# Mutating a nanobody against adenylosuccinate synthase

The nanobody covers a patch of loops and strands on adenylosuccinate synthase from an Acetobacteraceae bacterium. This surface offers acidic side chains, a tryptophan, and small loop residues with accessible backbone. All complexes here are modelled and all outcomes computed, with nothing measured.

Target: MKHLLLTVFLSISPIVAFAHGTAPAAQHGGTVAETSDDHWVELVITGRLISVYVGDQANTPIPSARVGGKATVLIGGKSQKVMLVPADANRLTGQLDPAATGKVTAVLALTINDKPSQVRFTLTQP

Starting nanobody: DVQLQESGGGLVQAGGSLRLSCAASGSIDSFYKMGWWRQAPGKEREFVARILNDGSTRLADSVKGRFTISIDSAENTLALQMNRLKPEDTAVYYCFAILGKTYWGQGTQVTVSS

Predicted starting complex, target first:
Amino acid sequence: MKHLLLTVFLSISPIVAFAHGTAPAAQHGGTVAETSDDHWVELVITGRLISVYVGDQANTPIPSARVGGKATVLIGGKSQKVMLVPADANRLTGQLDPAATGKVTAVLALTINDKPSQVRFTLTQP
Amino acid sequence: DVQLQESGGGLVQAGGSLRLSCAASGSIDSFYKMGWWRQAPGKEREFVARILNDGSTRLADSVKGRFTISIDSAENTLALQMNRLKPEDTAVYYCFAILGKTYWGQGTQVTVSS
């Protein structure tokens, strides 16, 4: 008589969603993330243009003259480094080549008021 | 719309203590972040302290060890306990809260005399 070993994968994983209050809304149509030192960053990708907006602990815009940095952007297994330069009073920009499509991972290495800060984004471009 | 109202400001001698409160019109447990900023005469605003809805806190270096931030869910208030006050703590103190966007109180004056 065959003894059948039933390997039961209990695939019922309760995903416990912790209901936190709503983080700051995107103000420029992008994705918002918080750095470990309580700075807010909005990342906007439009075709080849990458735009970065930085806010303080209350999400008040920080002048782009006080911000520097670069982005490492991963698209389709290929990475590119993008320098971020001031474009407006509160915006930094850079150029992607090629334009972003599909899953994008971006790591921003920023200097905010001369202090290093970092934030990671994972997003999907249509 | 969320409304925030600070109270508890006033005149206090250096070395003294003061407790600020911030009443919220909505449930205080619903905010992502609450905290305090201050502005001294002729200076830019500066961050003081914040608390997240998970209870984690961060204080500015200038106030660490002297100030404590807390939430009183029963009273629906945010508090700032200020101990060992110094003349340089003299400022208008503003409550803020984040729920999607940022909301501000009107401010309460704290004056520390030498």

Numbering runs sequentially along each chain, without an antibody scheme. Initially, the binder's CDR1 and CDR2 pair with target Glu34 and Asp38, CDR3 lies along target Gly21 to Ala25, and framework aromatics meet target Asp56 to Ala58. Each round mutates the reference, meaning the best design so far.

## Round 1: Arg50→Ser

Arg50→Ser gives a predicted loss of affinity. In CDR2, Arg50 forms a salt bridge with target Asp38, which serine hardly reaches. The short side chain apparently gives up that interaction with little in exchange, so arginine stays.

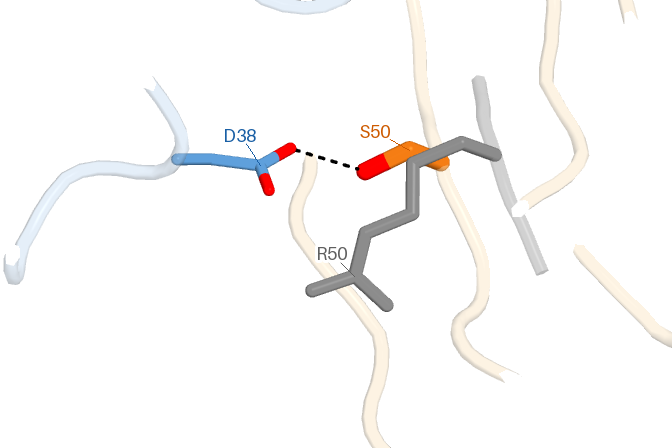
Arg50→Ser beside target Asp38, with the old side chain gray, the new one orange and the target blue. In every panel, a dashed line is a polar contact in that particular model; some don't hold up in repeat predictions, and the text doesn't count them.

## Round 2: Lys33→Arg

If the binder takes on Lys33→Arg, its engagement is expected to improve. This CDR1 lysine pairs with target Glu34 and hydrogen-bonds to the Gln57 backbone. Arginine keeps both, adds a salt bridge and a backbone hydrogen bond to target Asp38, and rests against Asp38 and Trp40. Its broad guanidinium group can plausibly serve more partners at once. This becomes the reference.

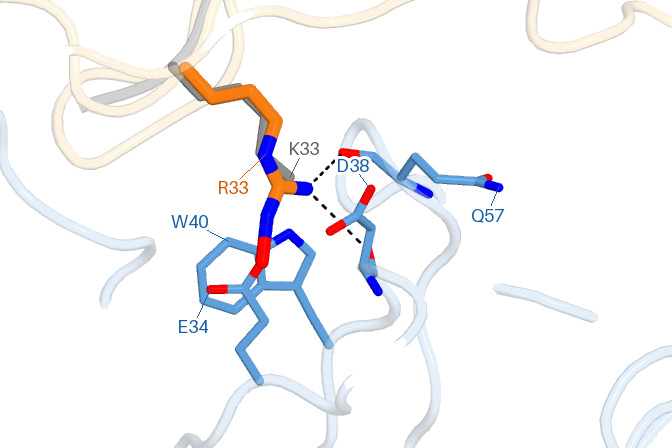
Lys33→Arg with target Glu34, Asp38, Trp40 and Gln57.

## Round 3: Tyr32→Val

Relative to the reference, Tyr32→Val is predicted to bind far worse. The CDR1 tyrosine covers target Gly21, Thr22, Ala23 and Trp40 and hydrogen-bonds to Glu34, while valine reaches only Gly21 and Thr22. Binder Leu99 also loses those two partners, and Gly100 its bond to Thr22, suggesting that the ring supports CDR3 in this design. Tyrosine stays.

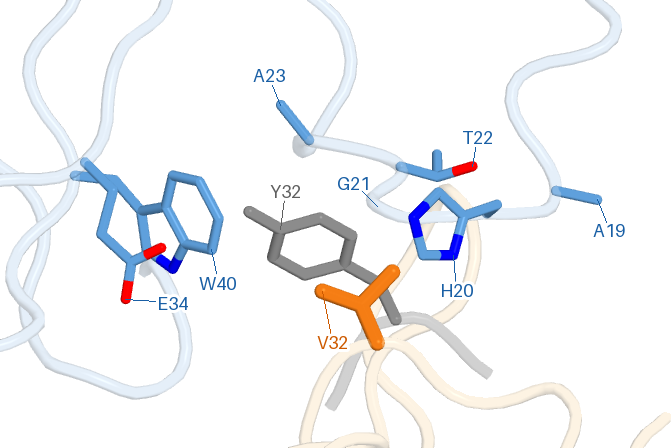
Tyr32→Val with target Ala19 through Ala23, Glu34 and Trp40.

## Round 4: Arg33→Ile

Next to the reference, the Arg33→Ile variant has much weaker computed binding and is dropped. No reliable pose emerges, so its contacts are unknown. A branched hydrocarbon cannot replace arginine's salt bridges to target Glu34 and Asp38, which is a likely cause.

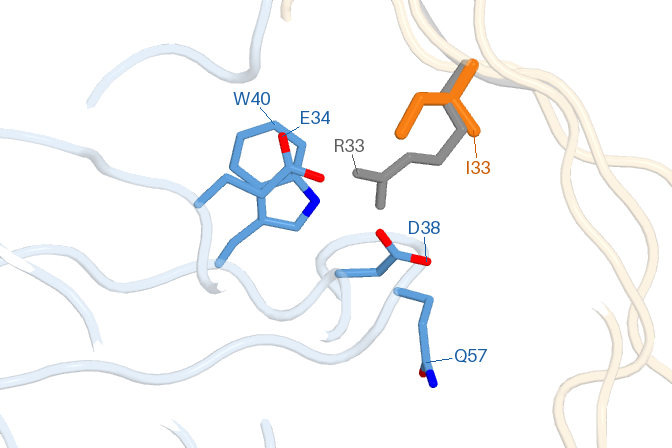
Arg33→Ile laid onto the earlier pose, with target Glu34, Asp38, Trp40 and Gln57.

## Round 5: Arg50→Met

Arg50→Met seems to help predicted binding. The salt bridge to target Asp38 gives way to packing against Asp38 and Gln57. Given the serine result, reach may matter more here than charge. The gain comes even though binder Tyr32 loses its hydrogen bond to Glu34, and binder Arg33 its salt bridge and packing with Asp38. Met50 joins Arg33 in the reference.

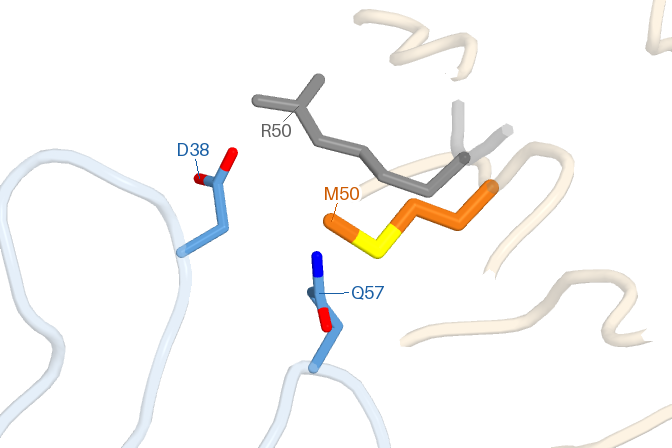
Arg50→Met with target Asp38 and Gln57.

## Round 6: Arg33→Lys

The computed effect of Arg33→Lys is unfavorable for binding. Lysine keeps the salt bridge to target Glu34 but loses the Trp40 contact and the hydrogen bonds to the Asp38 and Gln57 backbones. Charge seems to be only part of what arginine supplies, and Arg33 is retained.

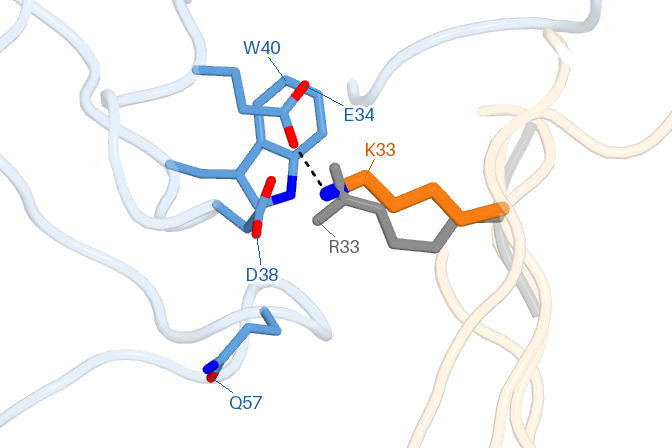
Arg33→Lys with target Glu34, Asp38, Trp40 and Gln57.

## Round 7: Arg58→Tyr

Arg58→Tyr brings a large loss of predicted affinity. In the reference, this CDR2 arginine lies against target Asp38 and forms a salt bridge with it. The variant cannot be placed with confidence, perhaps because a neutral ring offers bulk without the complementary charge. Arg58 stays.

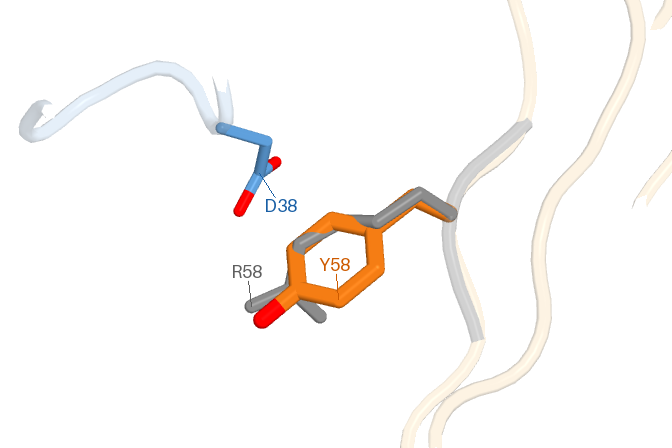
Arg58→Tyr superimposed on the earlier pose, beside target Asp38.

## Round 8: Arg33→Met

With Arg33→Met, engagement is expected to be severely impaired. Methionine is long and flexible, but cannot reproduce arginine's salt bridge to target Glu34 or its hydrogen bonds to the target backbone. The variant has no dependable pose and is discarded, so length alone looks insufficient.

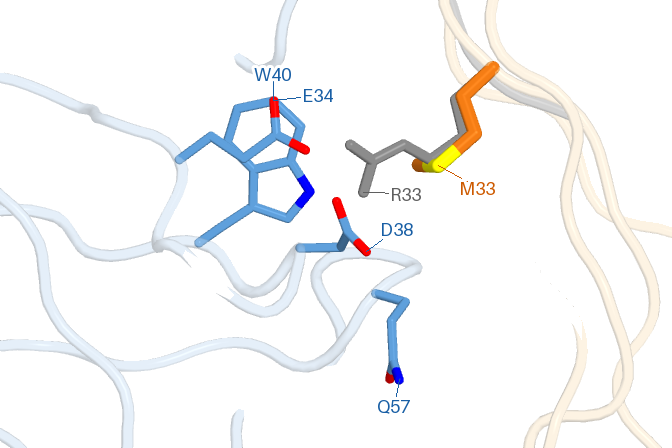
Arg33→Met laid onto the earlier pose, with target Glu34, Asp38, Trp40 and Gln57.

## Round 9: Gly100→Val

Compared with the reference, Gly100→Val is predicted to bind far worse. This CDR3 glycine makes backbone-to-backbone hydrogen bonds with target Thr22 and Ala25. Valine loses both and only grazes Pro24, the pose shifts, and binder Leu99 leaves Thr22. A side chain probably obstructs the close approach of the backbones, so glycine stays.

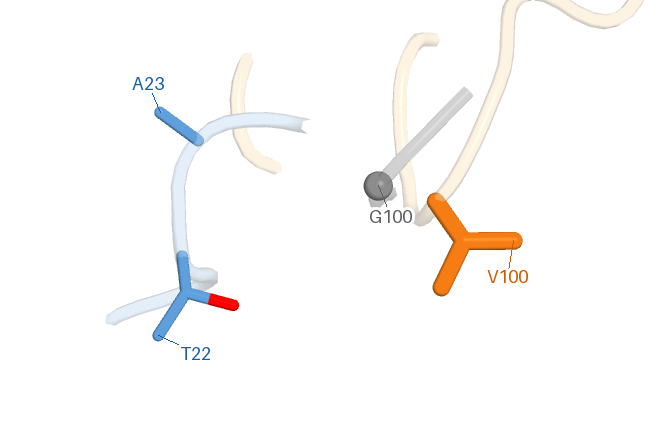
Gly100→Val with target Thr22 and Ala23.

## Round 10: Gly100→Tyr

Beside the reference, the Gly100→Tyr variant shows much poorer modelled binding and is set aside. Its placement is uncertain, but a large ring would presumably be hard to fit where glycine bonds to the backbone of target Thr22 and Ala25.

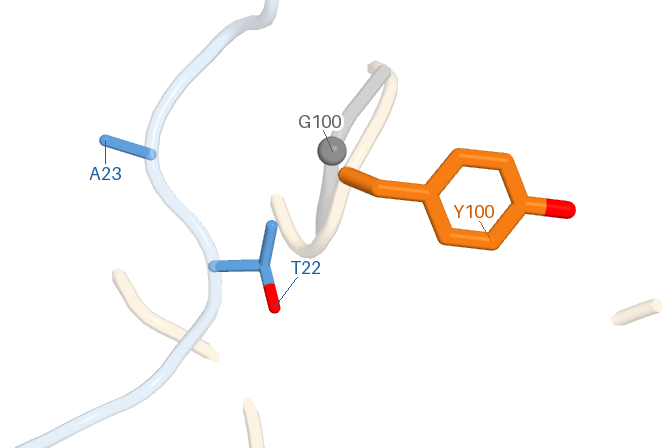
Gly100→Tyr overlaid on the earlier pose, with target Thr22 and Ala23.

## Round 11: Tyr32→Asn, Arg58→Leu and Gly100→Asn

Together, Tyr32→Asn, Arg58→Leu and Gly100→Asn seem to hurt predicted binding badly. They remove the ring covering target Gly21 to Ala23 and Trp40, a charge facing Asp38, and the glycine paired with Thr22 and Ala25. No trustworthy pose results, and the blame cannot be divided among them. None is kept.

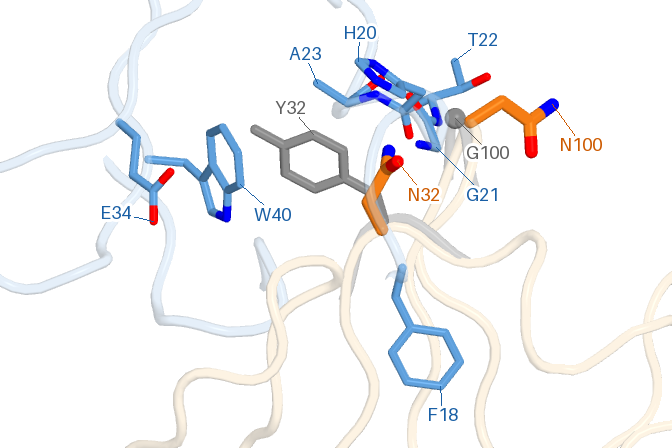
Tyr32→Asn and Gly100→Asn laid onto the earlier pose, with target residues including Gly21, Thr22, Ala23 and Trp40.

## Round 12: Thr102→Trp

The computed effect of Thr102→Trp is strongly unfavorable. In CDR3, threonine sits against target Ala58 and hydrogen-bonds to its backbone. Tryptophan removes the hydroxyl and may crowd this loop, although there is no reliable pose to confirm that. Thr102 remains.

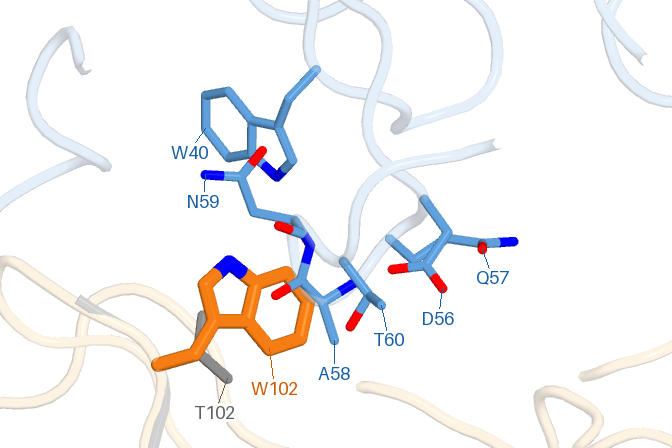
Thr102→Trp overlaid on the earlier pose, with target Trp40 and Asp56 through Thr60.

## Round 13: Asn53→Ser, Arg58→Asn and Gly100→Thr

Combining Asn53→Ser, Arg58→Asn and Gly100→Thr gives a steep drop in predicted affinity, and the set is rejected. Asn53 in CDR2 only brushes target His20, so disturbing Arg58's salt bridge or Gly100's backbone pairing seems the likelier cause. With simultaneous changes and an unresolved pose, that remains an inference.

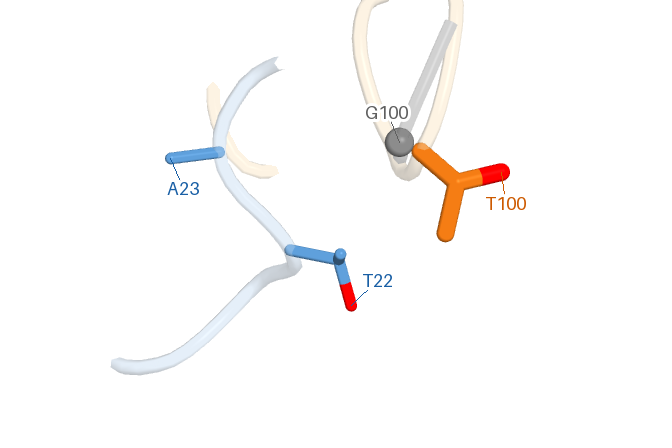
Gly100→Thr laid onto the earlier pose, with target Thr22 and Ala23.

## Round 14: Arg33→Asn

If the binder carries Arg33→Asn, its engagement is expected to weaken greatly. Asparagine can form hydrogen bonds, but it is neutral and probably too short to span target Glu34, Asp38, Trp40 and Gln57 as arginine does. The variant finds no convincing pose, and the reference stands.

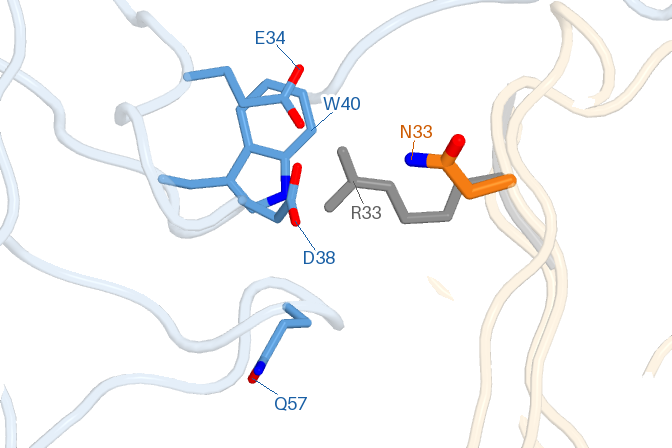
Arg33→Asn superimposed on the earlier pose, with target Glu34, Asp38, Trp40 and Gln57.

## Round 15: Arg58→Thr

Relative to the reference, Arg58→Thr is predicted to bind far worse and is not kept. Its contacts cannot be assigned reliably. Small threonine and bulky tyrosine both fare poorly, which points to the missing salt bridge with target Asp38 as their shared problem.

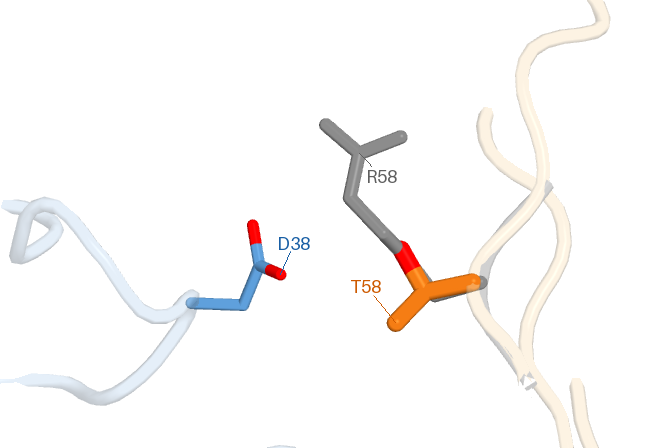
Arg58→Thr overlaid on the earlier pose, beside target Asp38.

## Round 16: Gly100→Arg

Next to the reference, the Gly100→Arg variant has much weaker computed binding. As with valine, the backbone bonds to target Thr22 and Ala25 vanish, leaving a glancing contact with Pro24, and binder Leu99 loses Thr22. Even a flexible side chain appears not to fit, so Gly100 stays.

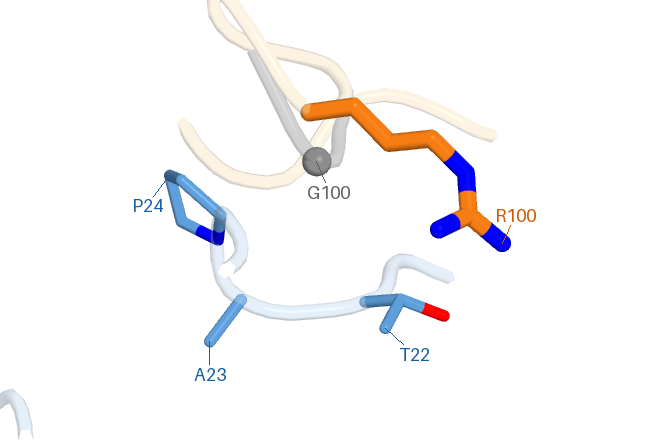
Gly100→Arg with target Thr22, Ala23 and Pro24.

## Round 17: Tyr32→Val, Leu52→Arg and Leu99→His

Taken together, Tyr32→Val, Leu52→Arg and Leu99→His seem to help predicted binding, and all are carried forward. In CDR2, Leu52 scarcely reaches target Asp38, whereas arginine forms a salt bridge with it. Val32 keeps target Thr22 and Trp40 but gives up Gly21 and Ala23, and His99 in CDR3 meets Thr22 as leucine does. Binder Arg33 regains its salt bridge and packing with Asp38, while Arg58 adds contact with target Asp37.

Better pairing with the acidic patch is a plausible explanation, but no mutation can be credited individually. Val32 alone fares very poorly in an earlier reference, so its surroundings appear to matter.

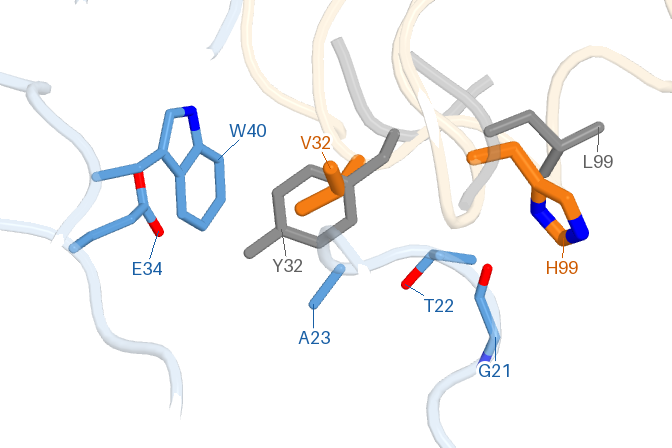
Tyr32→Val and Leu99→His with target Gly21, Thr22, Ala23, Glu34 and Trp40.

## The resulting design

The best design comes from round 17 and is predicted to bind far better than the start, with a confidently modelled interface. It carries Tyr32→Val, Lys33→Arg, Arg50→Met, Leu52→Arg and Leu99→His.

Final nanobody: DVQLQESGGGLVQAGGSLRLSCAASGSIDSFVRMGWWRQAPGKEREFVAMIRNDGSTRLADSVKGRFTISIDSAENTLALQMNRLKPEDTAVYYCFAIHGKTYWGQGTQVTVSS

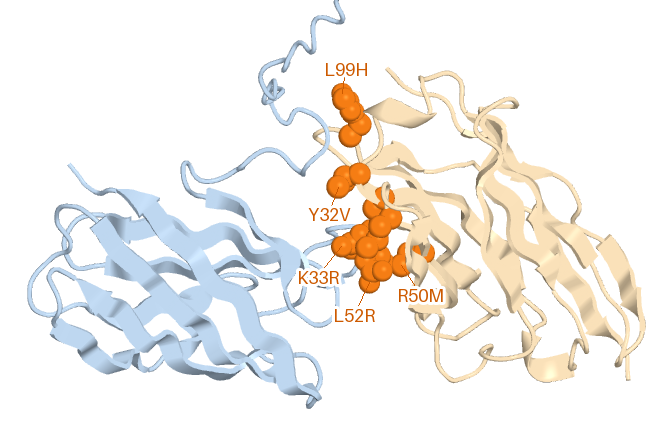
The whole final complex, with the target pale blue, the binder pale orange and side chains that differ from the start as orange spheres.

## What this target wants from a binder

The predictions favor arginines facing target Glu34 and Asp38. Binder position 33 does best with arginine's combination of charge, backbone hydrogen bonds and packing, and position 58 also prefers arginine to everything tried. Position 50 favors methionine's packing over arginine or serine. Arg52, Val32 and His99 are supported only as a set.

In CDR3, the predictions favor glycine at 100 for backbone pairing with target Thr22 and Ala25, and small, polar threonine over tryptophan at 102. Binder Trp37, Phe47, Phe96, Ile98 and Trp104 surround target Gln57 and Ala58, while binder Glu44 and Arg45 pair with target Arg66 and Asp56, though none of these positions is tested. The changes to avoid are neutral residues at 33 or 58, a side chain at 100, a bulky ring at 102, and shrinking Tyr32 on its own.